# Design review: a nanobody against a glutaredoxin-like protein

The target is a glutaredoxin-like protein from Eumetazoa, and the sequence used here may be a single domain of it.

Target sequence: MSNSVLFKRFINSILATKLEAKCHNGYVFGARQLCSRILPTLTMYTKEECSLCDDARLILEEYKHRYRFEEVYITDKGNEEWYMKYKYDIPVFHLNGTFLMKHRVDRNLLEERLTEYEKK

The binder is a 115-residue nanobody (VHH), numbered sequentially along its chain rather than by an antibody scheme.

Starting design: QVQLQESGGGLVQPGGSLRLSCAASGSIFSELTMGWYRQPPGKQREWVATIAPDGDTAYADSVKGRFAISRDNAKNTVYLQMNDLKPEDTAVYYCNATRGPDESWGQGTQVTVSS

Co-folded model of the target and the binder:
Amino acid sequence: MSNSVLFKRFINSILATKLEAKCHNGYVFGARQLCSRILPTLTMYTKEECSLCDDARLILEEYKHRYRFEEVYITDKGNEEWYMKYKYDIPVFHLNGTFLMKHRVDRNLLEERLTEYEKK
Amino acid sequence: QVQLQESGGGLVQPGGSLRLSCAASGSIFSELTMGWYRQPPGKQREWVATIAPDGDTAYADSVKGRFAISRDNAKNTVYLQMNDLKPEDTAVYYCNATRGPDESWGQGTQVTVSS
């Protein structure tokens, strides 16, 4: 086995015993992307053929490492509640389930809320 | 802030009917999306029906064909007509109003369907 493989197994053994107790600023032994619990979920309520939604995706790409992204298509079966709430307001964005912004990405607000979350 | 007051709950036998009312104040009612939610005993709150400012409506599958949501903008009131009631419809029913980021809830009214 290479030294890199042995090192990863050693780190994973330590992580398996302690990961559930601690997640430190997105770093677990320098591997920021291994700690999914520090990334907030950004939810975009969207539909097909939505130019504002496409514009928002382009802007959000600049921040993609700072959140876990999910899309809810309000026109899909089972999403009628969201369709009725948001059909005139799309795209609508929630951060960890709380309303954040609508129509267009507010870069200042997004930066403020992501920074606030990351300081926890 | 929108203030919401529900009424019309009660005890009813299976197959019976009830009409719930929700009066709204403190905002322009015609701009509000109004809805009904319910919380069955020991369960999470679930969506029942919604009516948009333009009069468009939607229903949860479990109530389609039995429940009808309507609004009277002159009275700032939303209604839920509940027909063919079943024991599974037993819950606290909550009125909901939304306008953009703002959301308001009523205090709830108990509906009990029991023989």
């Amino acid at each position: 086995m290479s030294n890199s493989v042995l090192f990863k197994r050693f780190i994973n053994s330590i992580l398996a015993t302690k990961l559930e107790a601690k997640c430190h600023n997105g770093y677990v032994f320098g591997a920021r992307q291994l700690c999914s619990r520090i990334l907030p979920t950004l939810t975009m309520y969207t539909k097909e053929e939505c130019s504002l939604c496409d514009d928002a995706r382009l802007i959000l790409e600049e921040y993609k490492h700072r959140y876990r992204f999910e899309e809810v298509y309000i026109t899909d079966k089972g999403n009628e509640e969201w369709y009725m709430k948001y059909k005139y307001d799309i795209p609508v964005f929630h951060l960890n389930g709380t309303f954040l912004m609508k129509h267009r990405v507010d870069r200042n607000l997004l930066e403020e809320r992501l920074t606030e979350y990351e300081k926890k | 802030q929108v203030q919401l007051q529900e009424s019309g709950g009660g005890l009813v036998q299976p197959g019976g009917s009830l009409r719930l009312s929700c009066a709204a104040s403190g905002s322009i009612f015609s701009e509000l999306t109004m809805g009904w939610y319910r919380q069955p005993p020991g369960k999470q709150r679930e969506w029942v029906a919604t009516i948009a400012p333009d009069g468009d409506t939607a229903y949860a599958d479990s109530v389609k064909g039995r429940f009808a949501i309507s609004r009277d903008n002159a009275k700032n009131t939303v209604y839920l007509q509940m027909n063919d009631l079943k024991p599974e419809d037993t819950a606290v029913y909550y009125c909901n109003a939304t306008r953009g980021p703002d959301e308001s809830w009523g205090q709830g009214t108990q509906v009990t369907v029991s023989s």

The site on the target runs from a helical stretch (Glu80, Glu81 and Tyr83 to Tyr86) through a loop (Lys87 to Asp89) to the strand residues Val92, Phe99 and Lys102. In the starting design, the binder's framework residues Tyr37 and Trp47 sit against the helical glutamates. Its CDR2 covers target Met84 and reaches Lys87 and Tyr88, while its CDR3 meets target Lys85 and Phe99.

Every structure and every change in binding described here comes from prediction, not measurement. Each variant makes one replacement in the working design, the best design up to that point, and is compared with it.

## 1. Ala52Ser

When Ala52Ser is introduced into the working design, predicted binding holds steady. Ala52, in CDR2, only grazes target Met84 and Lys87, and serine does the same. Binder Asp56 stops packing on Met84, at no evident cost. The added hydroxyl seems small enough to be tolerated but finds no partner, and alanine stays.

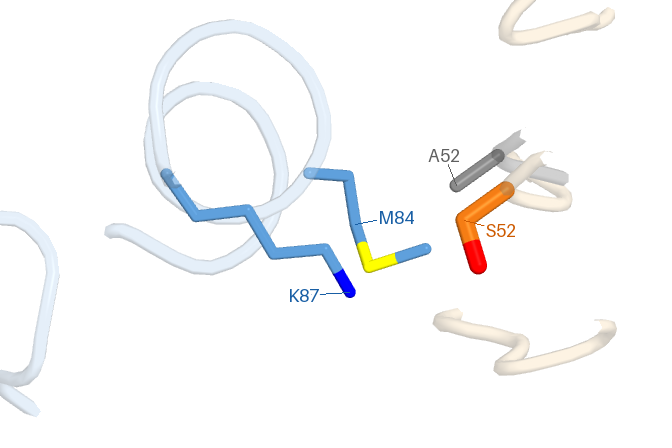
Ala52Ser is shown near target Met84 and Lys87, with the old side chain in gray, the new one in orange and target residues in blue. In every panel, a dashed line is a polar contact in that particular model; some don't hold up in repeat predictions, and the text doesn't count them.

## 2. Ala52Phe

Compared with the working design, Ala52Phe is computed to be negative for binding. Where alanine lay lightly beside target Met84 and Lys87, phenylalanine packs against Tyr86, Asp89 and Phe99, with the binder in a different pose. The ring probably cannot fit in the original arrangement, so its contacts belong to another, less favorable way of docking. The variant is dropped.

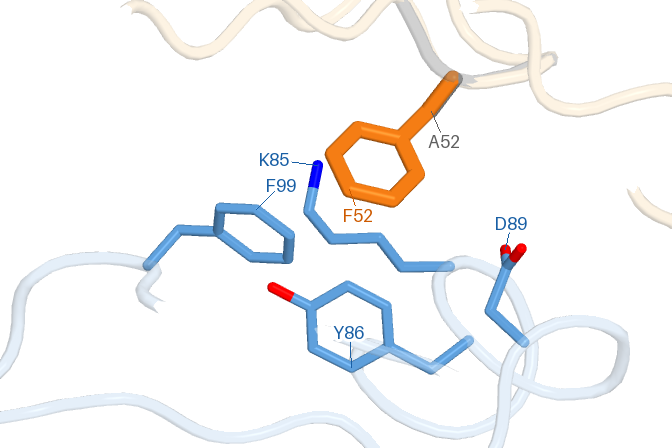
Ala52Phe is shown with target Lys85, Tyr86, Asp89 and Phe99, the old binder laid onto the new pose.

## 3. Asn96Arg

Taken on its own, Asn96Arg appears to disfavor binding in the prediction. Asn96, in CDR3, makes only slight contact with target Lys85. Arginine brings a positive charge close to that lysine, and binder Tyr37 loses its hydrogen bond to it. Repulsion and the lost bond are the likely costs, and asparagine is kept.

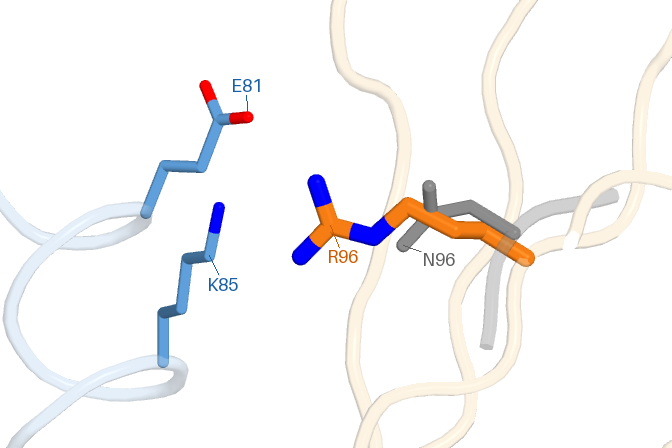
Asn96Arg is shown beside target Glu81 and Lys85.

## 4. Asp56Gly

With Asp56Gly, predicted affinity for the target worsens. Asp56 does two jobs in CDR2, packing on target Met84 and forming a salt bridge with Lys87. Glycine has no side chain for either and merely brushes Met84. Losing both plausibly accounts for the decline, and Asp56 remains.

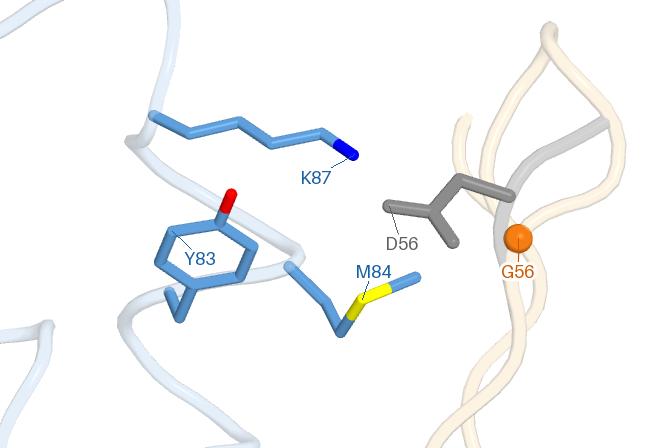
Asp56Gly is shown with target Tyr83, Met84 and Lys87.

## 5. Asp54Asn

When Asp54Asn enters the working design, modelled binding declines. Asp54, also in CDR2, forms a salt bridge with target Lys87 and a hydrogen bond with Tyr88. Asparagine keeps neither and hardly reaches Tyr88, while binder Asp56 stops packing on Met84. Since the two side chains are nearly the same shape, the negative charge is probably what matters. Aspartate is retained.

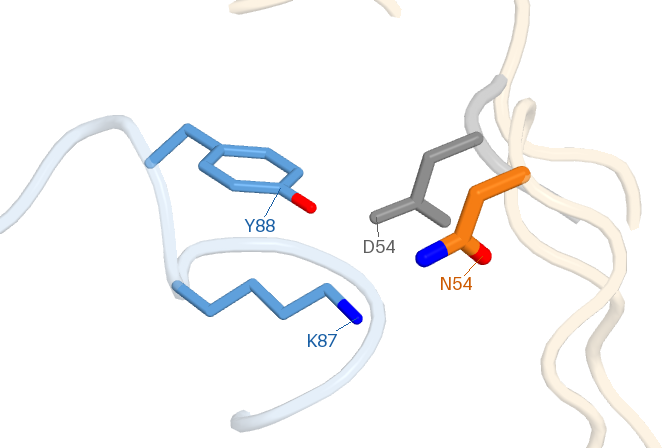
Asp54Asn is shown next to target Lys87 and Tyr88.

## 6. Asp56Glu

The computed outcome of Asp56Glu, relative to the working design, is flat for binding. Like aspartate, glutamate packs on target Met84 and pairs with Lys87. Together with the glycine result, this suggests that the position benefits from an acidic side chain and can accommodate an extra methylene. With nothing gained, the working design is unchanged.

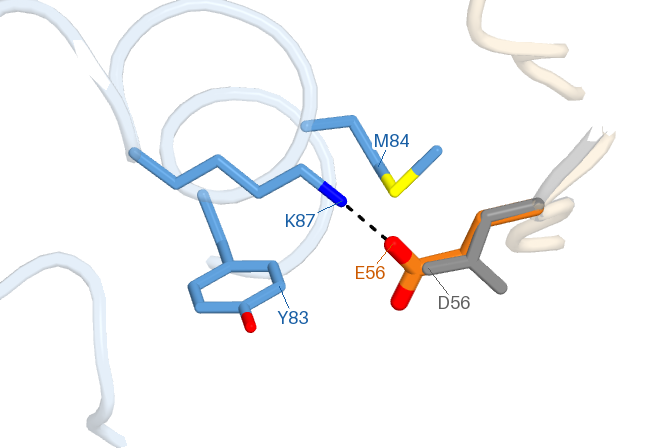
Asp56Glu is shown with target Tyr83, Met84 and Lys87, the old binder laid onto the new pose.

## 7. Ile51Leu

By itself, Ile51Leu is predicted to be binding-neutral. Ile51, in CDR2, has only a marginal contact with target Met84, and leucine has no consistent contact with the target at all. This side chain seems to contribute little to the interface, so a swap between similar hydrophobic residues hardly registers. Isoleucine stays.

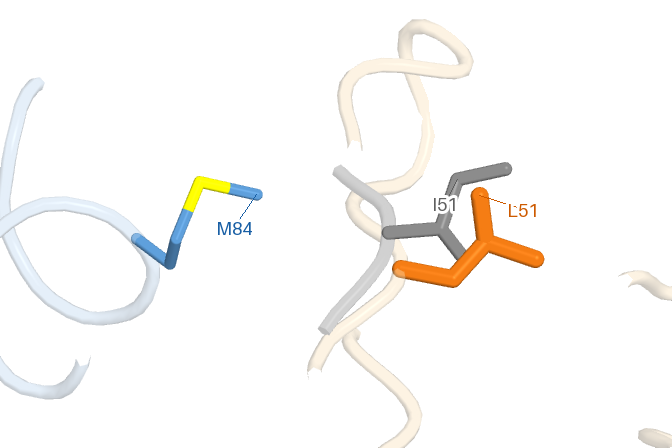
Ile51Leu is shown near target Met84.

## 8. Thr33Leu

With Thr33Leu, expected affinity is maintained. Thr33, in CDR1, just brushes target Met84, whereas leucine packs on Lys85. Elsewhere, binder Asp54 loses its hydrogen bond to Tyr88 and binder Asp56 its packing on Met84. The gain and the losses may cancel out, and the replacement is not carried forward.

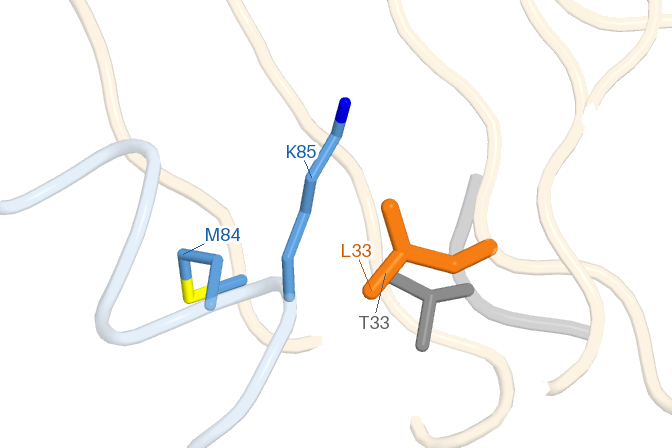
Thr33Leu is shown with target Met84 and Lys85.

## 9. Gly100Glu

When Gly100Glu is made in the working design, predicted binding stays about level. Gly100, in CDR3, scarcely meets target Lys102. Glutamate packs on Tyr86, Phe99 and Lys102, hydrogen-bonds to Tyr86, and comes with a backbone hydrogen bond to Lys102.

These contacts alone do not explain the flat result. One possibility is that moving a carboxylate out of water and in among aromatic rings, near target Asp89, costs as much as the contacts return. Glycine is kept.

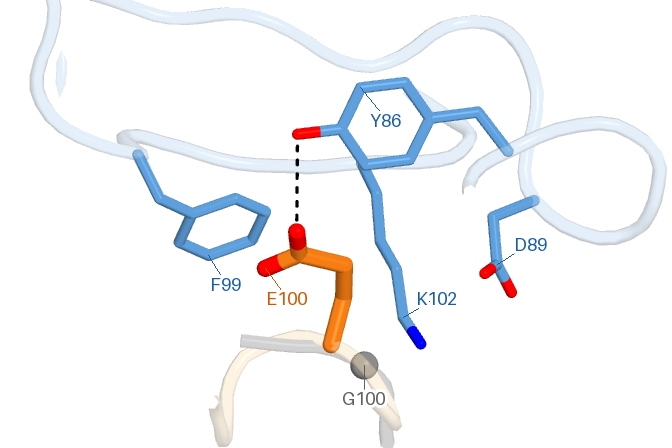
Gly100Glu is shown among target Tyr86, Asp89, Phe99 and Lys102.

## 10. Asp54Ile

Against the working design, Asp54Ile comes out as negative for computed binding. The salt bridge to target Lys87 and the hydrogen bond to Tyr88 both disappear, and isoleucine finds no stable contact in their place. Binder Asp56 also loses its packing on Met84. A neutral amide and a hydrophobic side chain both fall short here, which supports a need for the carboxylate. Asp54 stays.

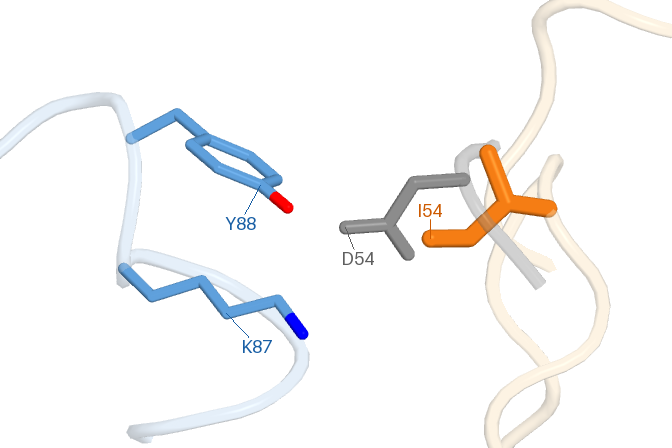
Asp54Ile is shown beside target Lys87 and Tyr88.

## 11. Ala58Leu

Taken alone, Ala58Leu is predicted to disfavor binding strongly. Ala58, in CDR2, packs on target Met84. With leucine, the binder cannot be placed on the target with confidence, so there are no reliable new contacts to examine. A reasonable inference is that the methyl group already fills the available space and leucine crowds the helix. The variant is discarded.

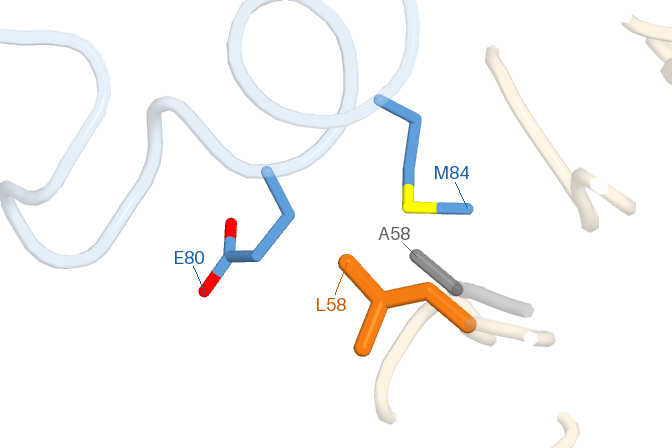
Ala58Leu is shown with target Glu80 and Met84.

## 12. Glu103Arg

With Glu103Arg, predicted affinity worsens sharply. Glu103, in CDR3, forms a salt bridge with target Lys85, and the arginine variant yields no dependable model of the complex. Reversing the charge presumably turns attraction into repulsion, in keeping with Asn96Arg near the same lysine. Glutamate is retained.

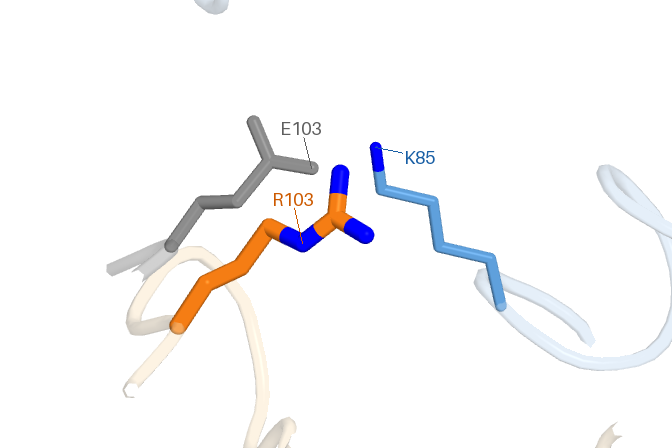
Glu103Arg is shown next to target Lys85.

## 13. Thr98Phe

When Thr98Phe is introduced into the working design, predicted binding improves. Thr98, in CDR3, only skims target Lys85, while phenylalanine packs on both Lys85 and Tyr86. Binder Gly100 also gains a backbone hydrogen bond to target Lys102.

Lysine has a long hydrocarbon stem beneath its charged tip. That stem and the neighboring tyrosine offer a good surface for an aromatic ring, which likely covers what threonine is too short to reach. Thr98Phe joins the working design.

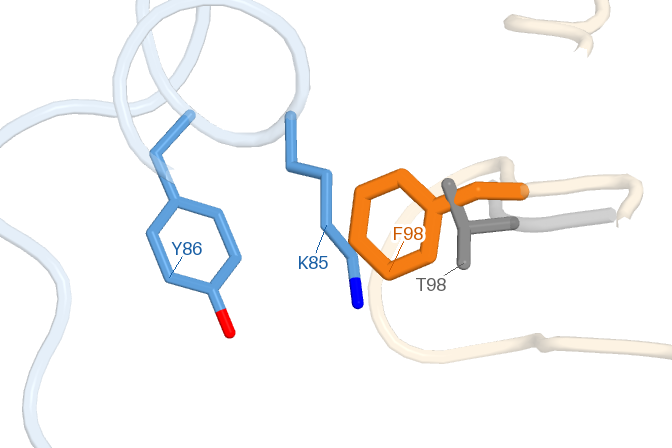
Thr98Phe is shown against target Lys85 and Tyr86.

## 14. Ala52Ile

Computed against the working design, now carrying Phe98, Ala52Ile is negative for binding. Alanine lightly touches target Met84, Lys87 and Tyr88. Isoleucine packs on Met84, but binder Asp56 loses its own packing there, and binder Gly100 loses its backbone bond to Lys102. With serine tolerated and both larger residues unfavorable, position 52 seems to have little spare room. Alanine stays.

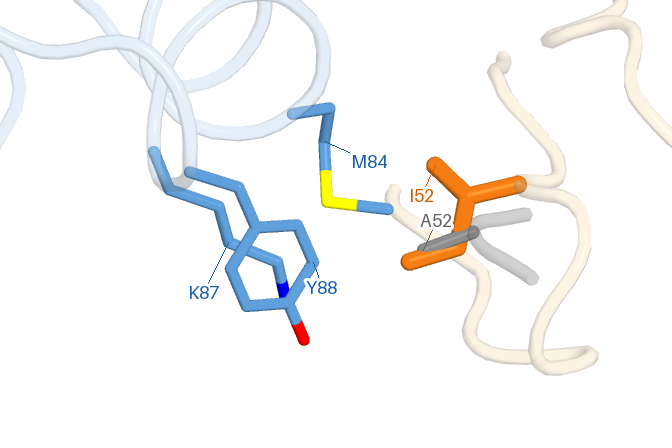
Ala52Ile is shown with target Met84, Lys87 and Tyr88.

## 15. Gly100Leu

As a single replacement, Gly100Leu appears to favor binding in the model. Glycine offers only its backbone hydrogen bond to target Lys102. Leucine packs on Tyr86, Asp89, Val92, Phe99 and Lys102, spanning helix, loop and strand.

Glutamate reached much of this patch without a predicted gain, which suggests that a nonpolar side chain suits the aromatic rings and valine better. The comparison is imperfect, because glutamate was tried before Phe98 was present. Gly100Leu is carried forward.

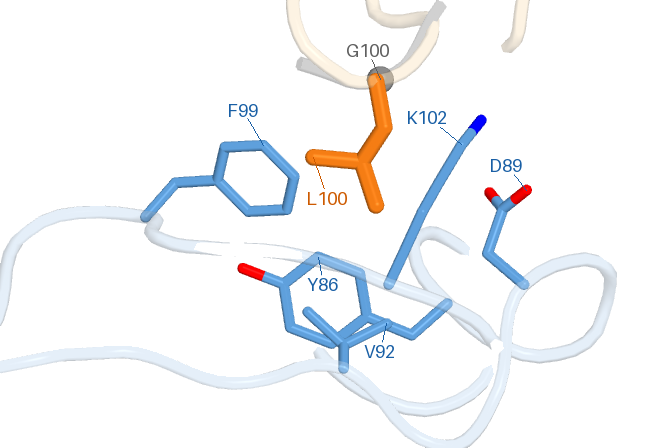
Gly100Leu is shown among target Tyr86, Asp89, Val92, Phe99 and Lys102.

## 16. Thr50Leu

With Thr50Leu, predicted affinity for the target improves. Thr50, in CDR2, packs on target Met84 alone. Leucine keeps that contact and extends to Glu81 and Lys85, and binder Asn96 gains a hydrogen bond to Lys85. The longer nonpolar side chain probably fits better against the methionine and the stems of its charged neighbors on this face of the helix. The replacement is adopted.

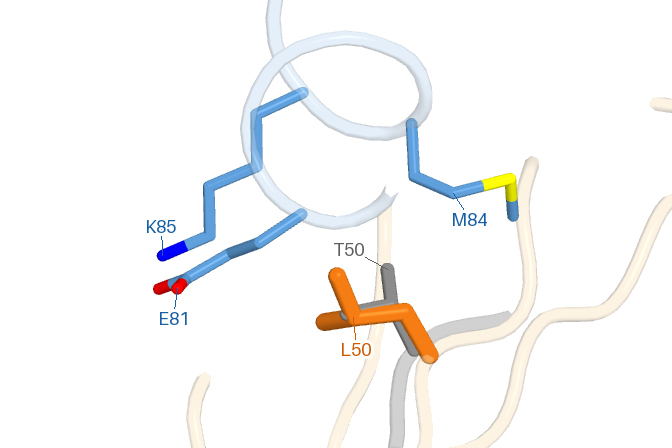
Thr50Leu is shown against target Glu81, Met84 and Lys85.

## The resulting design

The best design overall carries Thr50Leu + Thr98Phe + Gly100Leu. It is predicted to bind far better than the starting design, and its interface is modelled with confidence. The original salt bridges remain, the backbone of Leu100 hydrogen-bonds to target Lys102, and binder Ala52 and Pro53 pack on target Tyr88.

Final design: QVQLQESGGGLVQPGGSLRLSCAASGSIFSELTMGWYRQPPGKQREWVALIAPDGDTAYADSVKGRFAISRDNAKNTVYLQMNDLKPEDTAVYYCNAFRLPDESWGQGTQVTVSS

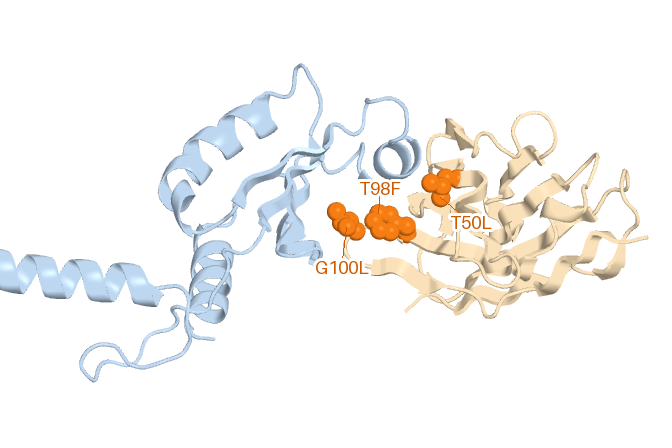
The whole final complex is shown with the target in pale blue, the binder in pale orange and the side chains that differ from the start as orange spheres.

## What this target wants from a binder

The predictions favor acidic partners for the target's Lys85 and Lys87. Binder Glu103 pairs with Lys85, supported by hydrogen bonds from Tyr37 and Asn96. Binder Asp54 and Asp56 pair with Lys87, and glutamate serves about as well at 56. Removing the acid at 54 or 56 is unfavorable, as is placing arginine near Lys85 at 96 or, especially, 103.

They also favor larger nonpolar side chains where there is surface to cover: leucine at binder position 50 over target Glu81, Met84 and Lys85, phenylalanine at 98 over Lys85 and Tyr86, and leucine at 100 in the patch around Tyr86, Val92 and Phe99. Binder Tyr37 and Trp47 on the helical glutamates and Pro101 on Phe99 are present in both the starting and final interfaces, though none was varied.

Bulk is best avoided at binder positions 52 and 58, beside target Met84, where the models favor small residues such as alanine. Leucine at 33 or 51 brings no predicted benefit. Overall, the predictions favor added packing that leaves the pose and the salt bridges intact.